# Side-chain replacements in a minibinder against a phage head-tail adapter protein

The starting design was a three-helix minibinder of 73 residues, modelled with its first helix lying across an arginine-rich face of a phage head-tail adapter protein from Alphaproteobacteria. Binding was never measured: every structure and outcome described here was predicted by computer.

Target sequence: MSGAGELSERFAFDSPTTAPDGSGGNEAGWAEQFSRAAQVIYSRGNESVEAARLAGRSIYKVKLRSDSGTRTITTDWRARDVRRNVVYNIREADAITDRAWVYLVVESGVAV

Starting binder sequence: QPPPLDDAELDRLADVEYQELDRVLNEAERRGLGLSGREITRRAFRAAARRLRGYFRRHPDARRQFYDFVLRQ

The two are predicted to dock like this:
């Protein structure tokens, strides 16, 4: 089944939250919404991917099945590779182009 | 000419496939198996197809579209 999307990684997806910090302000946080099997894809010939690598960042395309949960992912969310414990910013989310798939562009690579 | 799968059918099919993918990934991790992505996908897809046999018998257009969407890159 090559080419069927090798959904061999587990990714968790968190939406942003805010909560009172006890001093009249708000504290940013994350709430996990769900996890899904995903495929990580390098995008060959992508200038943004190549530029990120030269800057010491990792940028990937992540492929998910389309469902009512994954269609709600936005660029305000974050993605986490559960097995490797790596957190990614979500730069792009496309739930529209293909009814069967959601594609994300995710980025990580500098120490926080 | 069968209509495209609607969102509810996509959700049903994706949910079953994700459950079987999750089971294969969990078993591989627990047992220290070095399964390739292709083997993980093959095992999960086979298990999902088994679980969906009754549904696909009642909805043969969904079976074809499921395979087309799953196998398309």
């Amino acid at each position: 089944m090559s080419g069927a999307g090798e959904l061999s990684e587990r990714f968790a997806f968190d939406s942003p939250t805010t909560a009172p910090d006890g001093s009249g302000g708000n504290e940013a946080g994350w709430a996990e919404q769900f996890s899904r099997a995903a495929q990580v894809i390098y995008s060959r010939g992508n200038e943004s991917v190549e530029a990120a690598r030269l800057a010491g960042r990792s940028i990937y395309k992540v492929k998910l099945r389309s469902d009512s949960g994954t269609r709600t992912i936005t660029t305000d969310w974050r993605a986490r590779d559960v097995r490797r414990n790596v957190v990614y910013n979500i730069r792009e989310a496309d739930a529209i182009t293909d009814r069967a798939w959601v594609y994300l562009v995710v980025e990580s690579g500098v120490a926080v | 000419q069968p209509p495209p799968l609607d969102d509810a059918e996509l959700d049903r099919l994706a949910d079953v496939e994700y459950q079987e993918l999750d089971r294969v990934l969990n078993e591989a991790e627990r047992r220290g198996l070095g399964l390739s992505g292709r083997e993980i996908t093959r095992r999960a897809f086979r298990a999902a197809a088994r679980r969906l046999r009754g549904y696909f018998r009642r909805h043969p257009d969904a079976r074809r579209q499921f395979y087309d969407f799953v196998l398309r890159q």

Acidic side chains along helix 1 formed salt bridges with target R10, R65, R71 and R99. Helix 2 met the target's N-terminal loop, and helix 3 rested against target A100. Each round tested one or more replacements on the current lead, the best design up to that point.

## Round 1: Y18W

Tryptophan replaced Y18 in helix 1, which lay against target R36, A37 and R65 and hydrogen-bonded to the R65 backbone. Predicted affinity was far lower than for the starting design. The variant could not be placed reliably; the larger ring may have been difficult to accommodate.

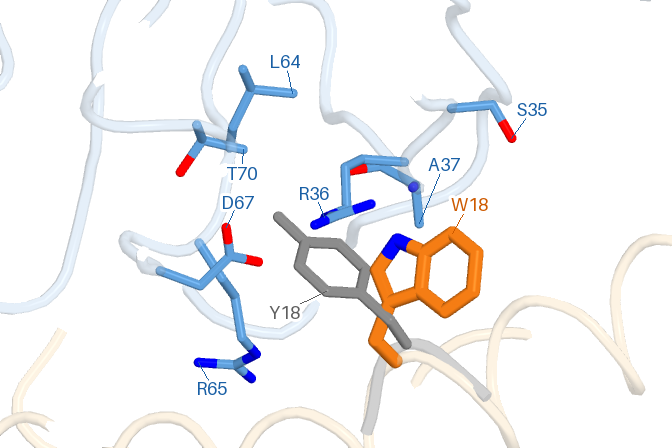
Y18W beside target R36, A37 and R65, with the old side chain in gray, the new one in orange and target residues in blue. These views use one predicted model apiece and draw its polar contacts as dashes; the discussion ignores those that don't recur across predictions.

## Round 2: G37E

G37 in helix 2, which only grazed target E6 and S8, became glutamate. The replacement was computed to be strongly unfavorable. No dependable complex emerged, although crowding or repulsion from target E6 would be plausible.

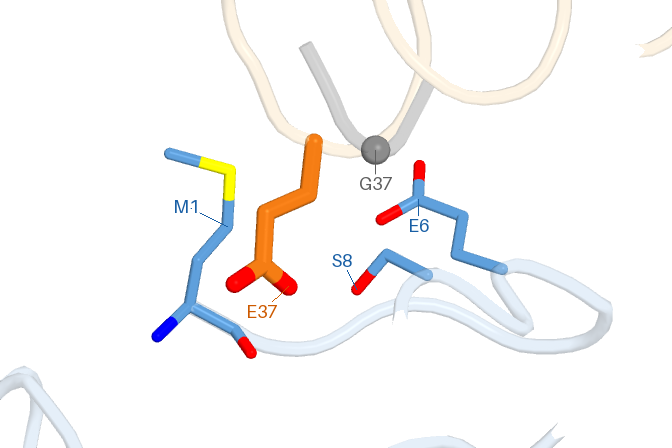
G37E with target M1, E6 and S8.

## Round 3: E17F

Phenylalanine took the place of E17, a helix 1 residue that leaned on target R65 and formed a salt bridge with it. Predicted affinity decreased sharply. The binding geometry was uncertain, but loss of the charge pair was a likely cause.

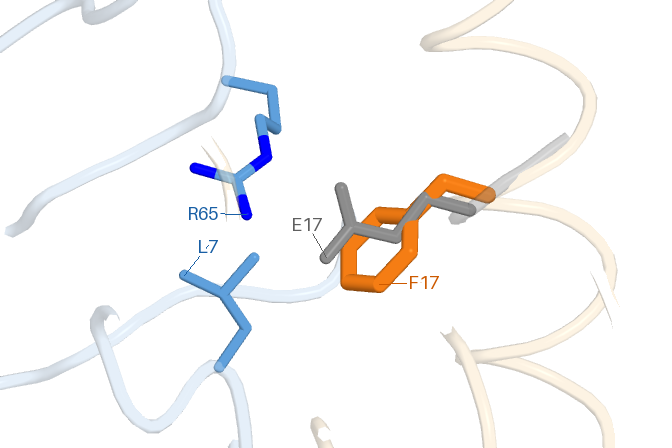
E17F near target L7 and R65, with the variant laid onto the earlier design's pose.

## Round 4: T41Q/V70I

Glutamine replaced T41 in helix 2, which touched target E6 and hydrogen-bonded to the backbone of target L7. Isoleucine replaced V70 in helix 3, which brushed target R65. The pair underperformed the starting design in silico. No reliable pose was obtained, and the two effects could not be separated.

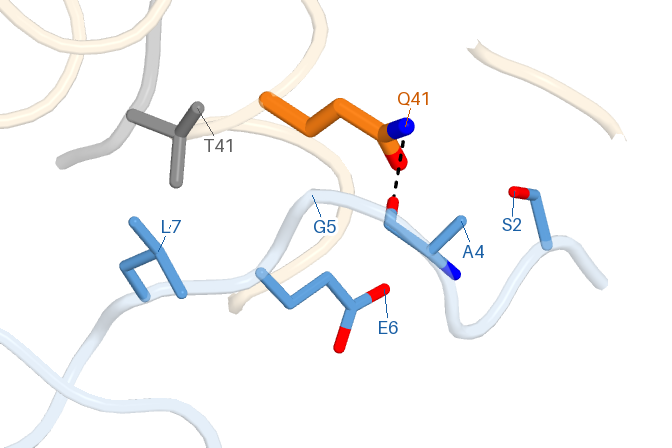
T41Q with target G5, E6 and L7.

## Round 5: D22E

D22 in helix 1, salt-bridged to target R10, was lengthened to glutamate. Predicted affinity was much lower, and the starting design remained the lead. The model gave no clear placement. Since charge was conserved, side-chain reach or flexibility probably mattered.

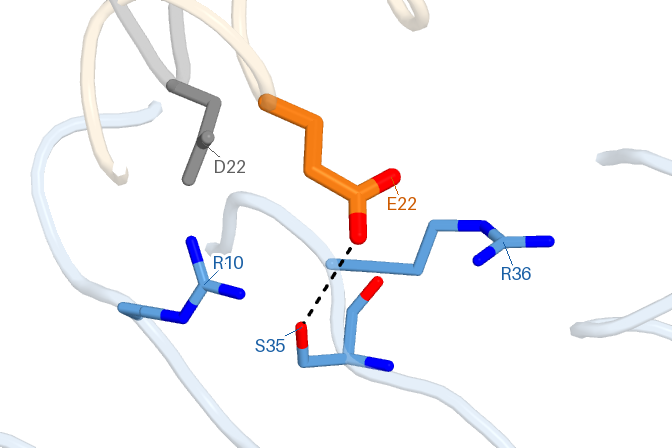
D22E with target R10, S35 and R36.

## Round 6: D6S/A14Y

Serine replaced D6, a loop residue at the fringe of target R99, and tyrosine replaced A14 in helix 1, which scarcely reached target R65, S66 and D67. Predicted affinity increased greatly, and this variant became the current lead.

Y14 packed against target R65, while S6 made no lasting contact. Target R71 switched its salt bridge from binder D11 to D7. D11 gained a hydrogen bond to target S68 but sat near the like-charged target D67, and binder Y18 lost its backbone hydrogen bond. The ring may have filled space that alanine left empty, though neither replacement was tested alone.

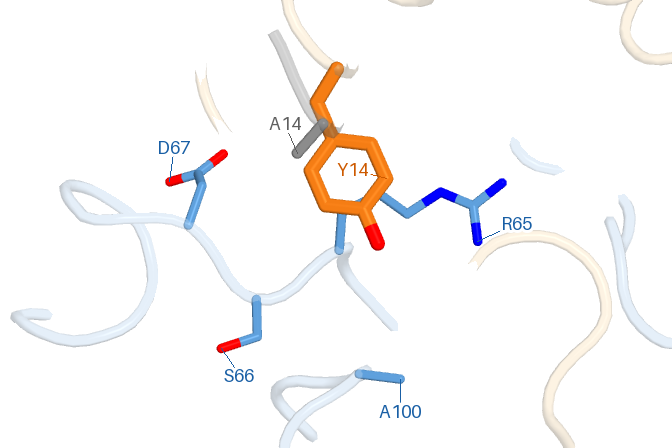
A14Y with target R65, S66 and D67.

## Round 7: T41Q

Glutamine was introduced alone at T41, which in this lead touched target A4 and G5 and hydrogen-bonded to the target L7 backbone. The variant underperformed by a wide margin in silico. Its pose was unresolved; a longer side chain may have been unable to reproduce threonine's close approach to the backbone.

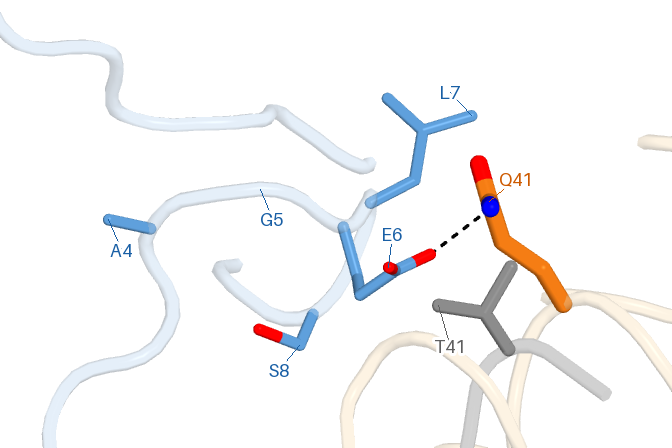
T41Q with target A4, G5 and L7.

## Round 8: Y18D

Y18, now resting on target R36 and R65 and hydrogen-bonded to target D67, became aspartate. Predicted affinity was higher, and the replacement was carried forward.

D18 formed a salt bridge with target R10, kept contact with R36 and hydrogen-bonded to the target A37 backbone. Binder L25 and F45 gained packing against target R83 and L7, respectively, while binder N26 and R72 lost contacts. A short carboxylate apparently suited a site offering both a positive charge and a backbone donor.

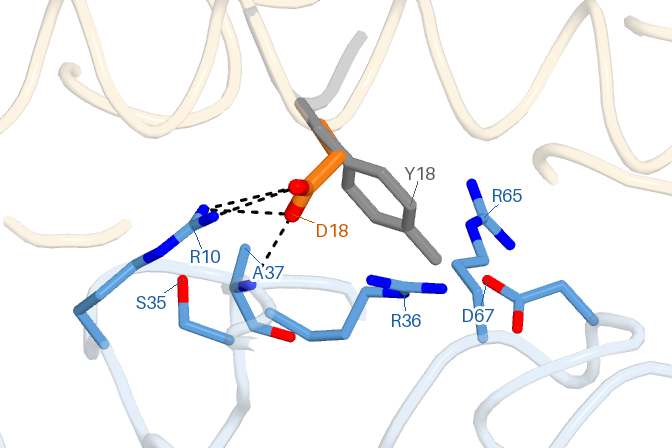
Y18D with target R10, R36, A37 and R65.

## Round 9: Q73V

Valine replaced the C-terminal Q73, which had only glancing contact with target A4. Predicted affinity was essentially unchanged, and the current lead was kept. V73 lay against target W101, but packing at a potentially mobile chain end may have been worth little.

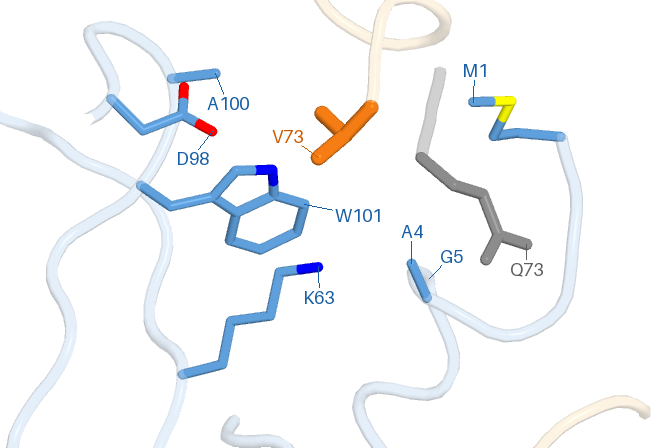
Q73V with target A4, A100 and W101.

## Round 10: D18W/L21Y

Tryptophan replaced D18, the partner of target R10, R36 and A37, while tyrosine replaced L21, which sat against target L7 and A37 one helical turn away. The combination was computed to be highly unfavorable. No trustworthy pose resulted. Lost charge pairing and added bulk could both have contributed.

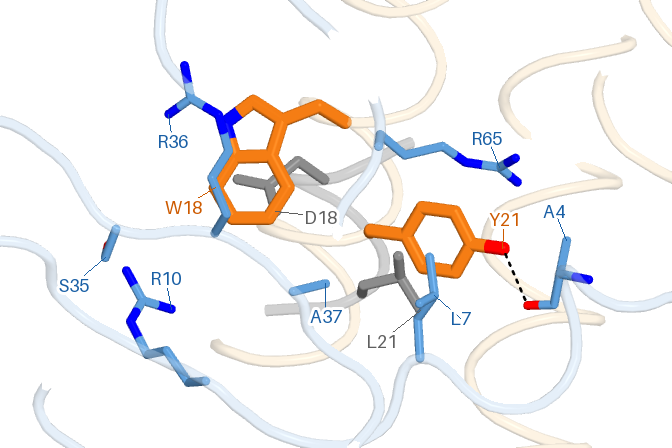
D18W/L21Y with target L7, R10, R36 and A37.

## Round 11: E17M

E17, still salt-bridged to target R65, became methionine. A large decrease in predicted affinity followed. The complex was poorly defined, but the similar results with flexible methionine and rigid phenylalanine suggested that the missing carboxylate mattered more than shape.

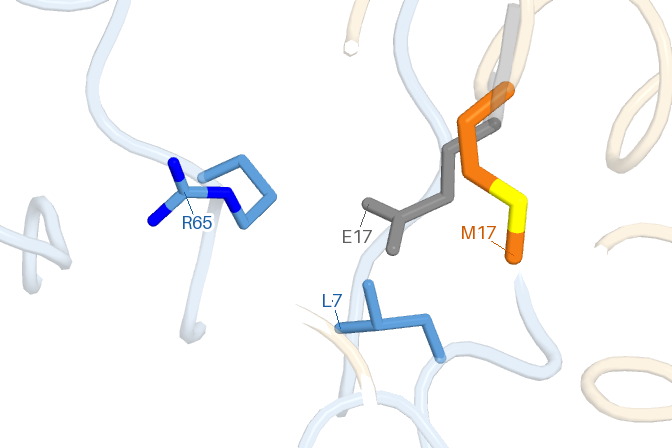
E17M with target L7 and R65.

## Round 12: L25W

Tryptophan replaced L25, which met target E9 and R83 from the later part of helix 1. The variant outperformed the current lead in silico and succeeded it.

W25 lay against target R83, binder D22 moved its salt bridge from target R10 to R83, and binder I40 lost contact with target S8. The broad indole ring may have offered the arginine a better packing surface than leucine did.

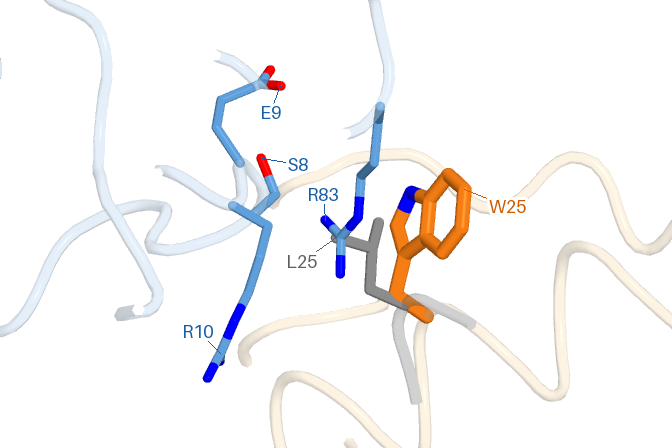
L25W with target E9, R10 and R83.

## Round 13: D7K/D22S

D7, salt-bridged to target R71 from the beginning of helix 1, became lysine. D22, which touched target R10 and paired with R83, became serine. Predicted affinity was far lower.

K7 put a positive charge beside target R71, S22 hardly reached target R10, and binder D11 traded its hydrogen bonds with target S68 for a bridge to R71. Poorer charge complementarity was the likely cause, with each replacement's share unknown.

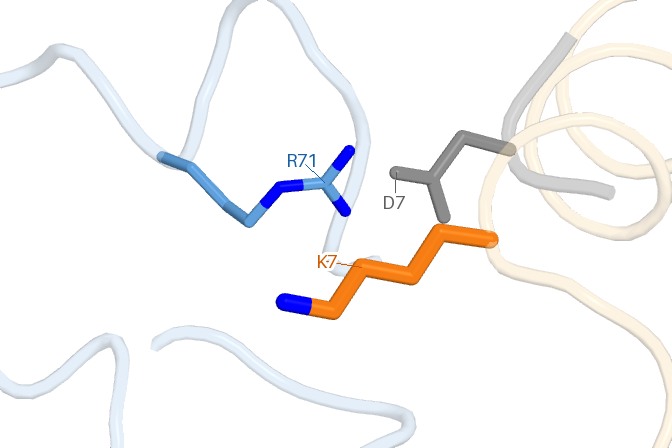
D7K with target R71.

## Round 14: L21Y

Tyrosine was introduced alone at L21, the residue nestled against target L7 and A37. This was computed to be very unfavorable. The binder shifted, with Y21 contacting target R10 and A37 and hydrogen-bonding to the target E9 backbone, while binder D18 exchanged target R10 for R36 as its salt-bridge partner. The ring probably did not fit the space leucine had occupied.

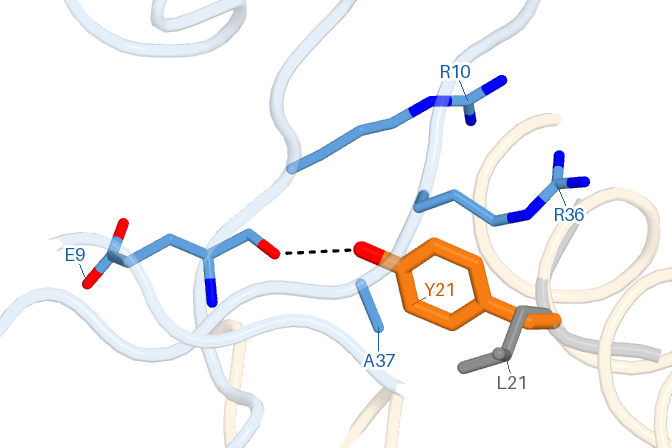
L21Y near target E9, R10 and A37, with the old binder laid onto the new pose.

## Round 15: E17H/D18E

Histidine replaced E17, the partner of target R65, and glutamate replaced D18, which engaged target R10, R36 and the A37 backbone. Predicted affinity decreased steeply.

In a displaced pose, H17 touched and hydrogen-bonded to target R65 without a salt bridge. E18 bridged target R10 and R65 but lacked the backbone hydrogen bond. Either replacement could have been responsible; the placement of the acids seemed to matter as well as their pairing.

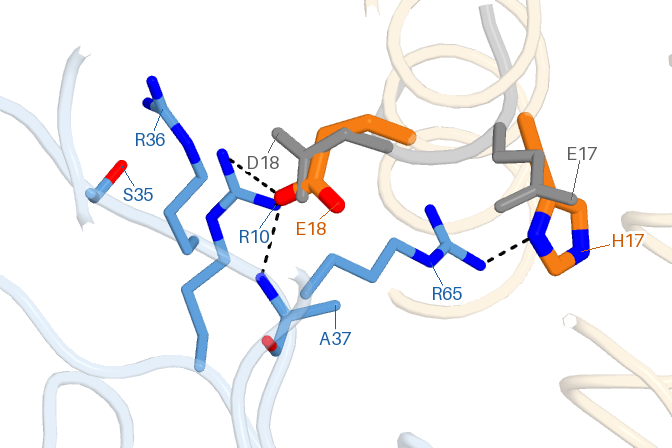
E17H/D18E with target R10, R36, A37 and R65.

## Round 16: Y14L/V70I

Y14 and V70, both in contact with target R65, became leucine and isoleucine, respectively. The variant markedly underperformed the current lead in silico.

The binder moved, leaving L14 against target R65 and D67 and I70 only skimming target R65 and W101. Binder D7 lost its bridge to target R71. Removing the aromatic ring may have been costly, but V70I was never tested alone and could also have contributed.

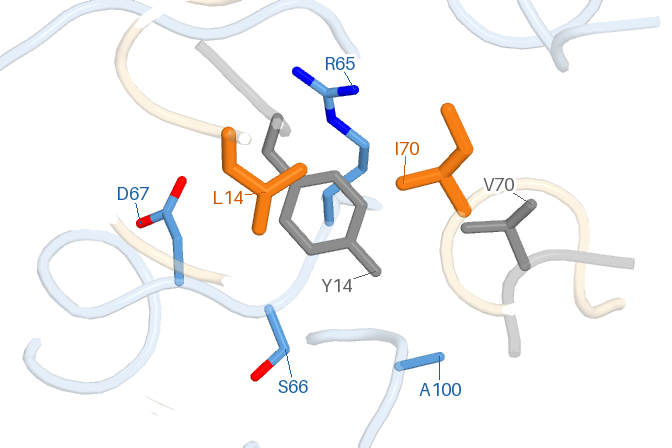
Y14L/V70I with target R65, S66 and D67.

## Round 17: D18I/G37S

Isoleucine replaced D18 at its site beside target R10, R36 and A37, and serine replaced G37, which lightly touched target E6 and S8. Predicted affinity was much lower. The model settled on no convincing arrangement. Isoleucine could not supply aspartate's polar bonds, and serine may have crowded the target loop.

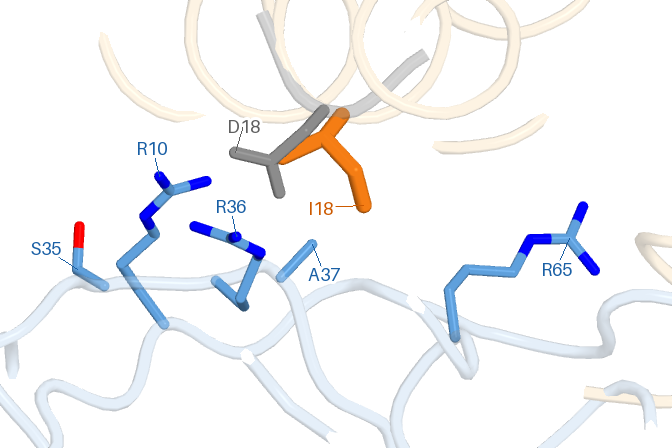
D18I near target R10, R36 and A37, with the variant laid onto the earlier design's pose.

## Round 18: T41R

T41, touching target E6 and hydrogen-bonded to the target L7 backbone, became arginine. The replacement was computed to be unfavorable. R41 contacted both residues and formed a salt bridge with E6, but the backbone bond disappeared, as did the bridges from binder D7 and D22 to target R71 and R83. As with glutamine, a longer side chain seemed a poor substitute for threonine's close-set hydroxyl.

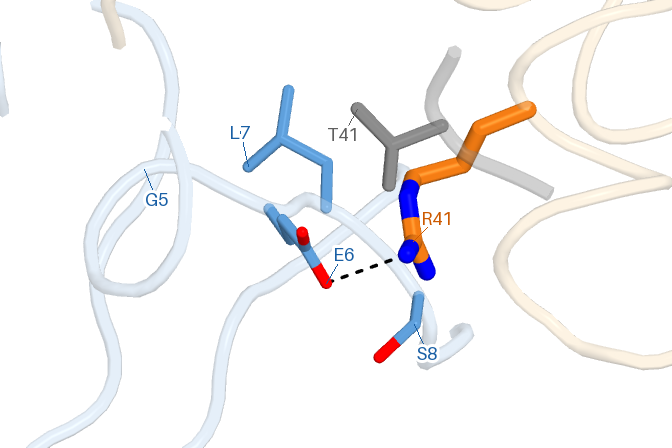
T41R with target E6, L7 and S8.

## Round 19: Q73N

Q73, which in this lead rested on target W101, was shortened to asparagine. Predicted affinity stayed about the same, and glutamine was retained. N73 touched target A100 and made a backbone hydrogen bond with W101, again suggesting a tolerant terminus.

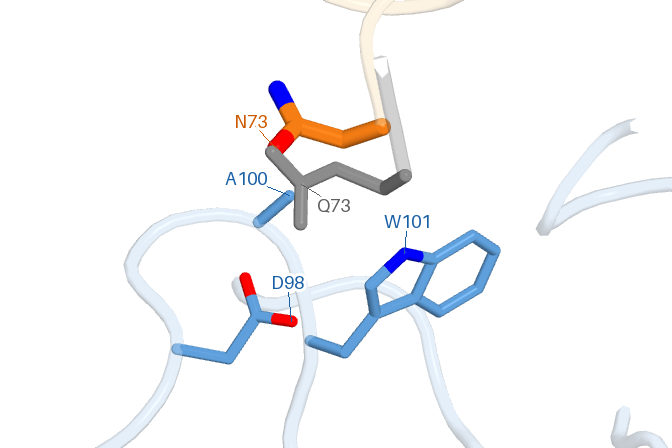
Q73N with target D98, A100 and W101.

## The resulting design: D6S/A14Y/Y18D/L25W

The best design was the lead established in round 12. It had a confidently modelled interface and a far higher predicted affinity than the starting design.

Final binder sequence: QPPPLSDAELDRLYDVEDQELDRVWNEAERRGLGLSGREITRRAFRAAARRLRGYFRRHPDARRQFYDFVLRQ

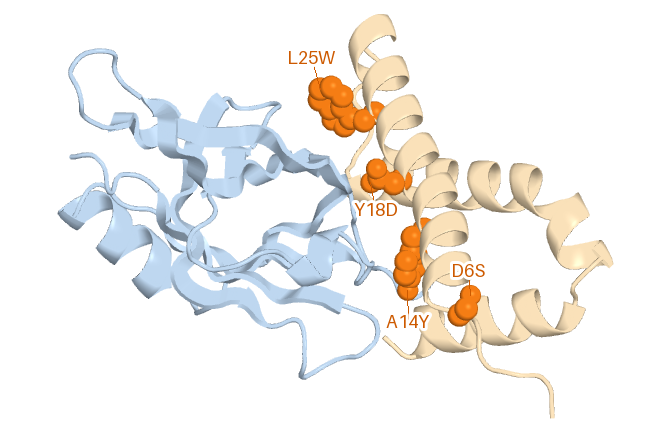
The whole final complex, with the target in pale blue, the binder in pale orange and side chains that differ from the start as orange spheres.

## What this target wants from a binder

The predictions favored an acidic helix whose carboxylates matched the spacing of the target's arginines: binder D7 with target R71, E17 with R65, D18 with R10 and D22 with R83. Short aspartate was preferred at position 18, where it also reached the target backbone, and at position 22. Aromatic residues at binder positions 14 and 25 lay against target R65 and R83, although the predicted benefit of Y14 was seen only together with D6S.

Beside the target's N-terminal loop, the predictions favored keeping leucine at binder position 21, glycine at 37 and threonine at 41, while position 73 tolerated both replacements tried. They disfavored nonpolar residues at 17, tryptophan at 18, a longer acid at 22 and larger side chains at 21, 37 and 41. A new salt bridge or hydrogen bond did not by itself raise predicted affinity, particularly when it displaced existing contacts.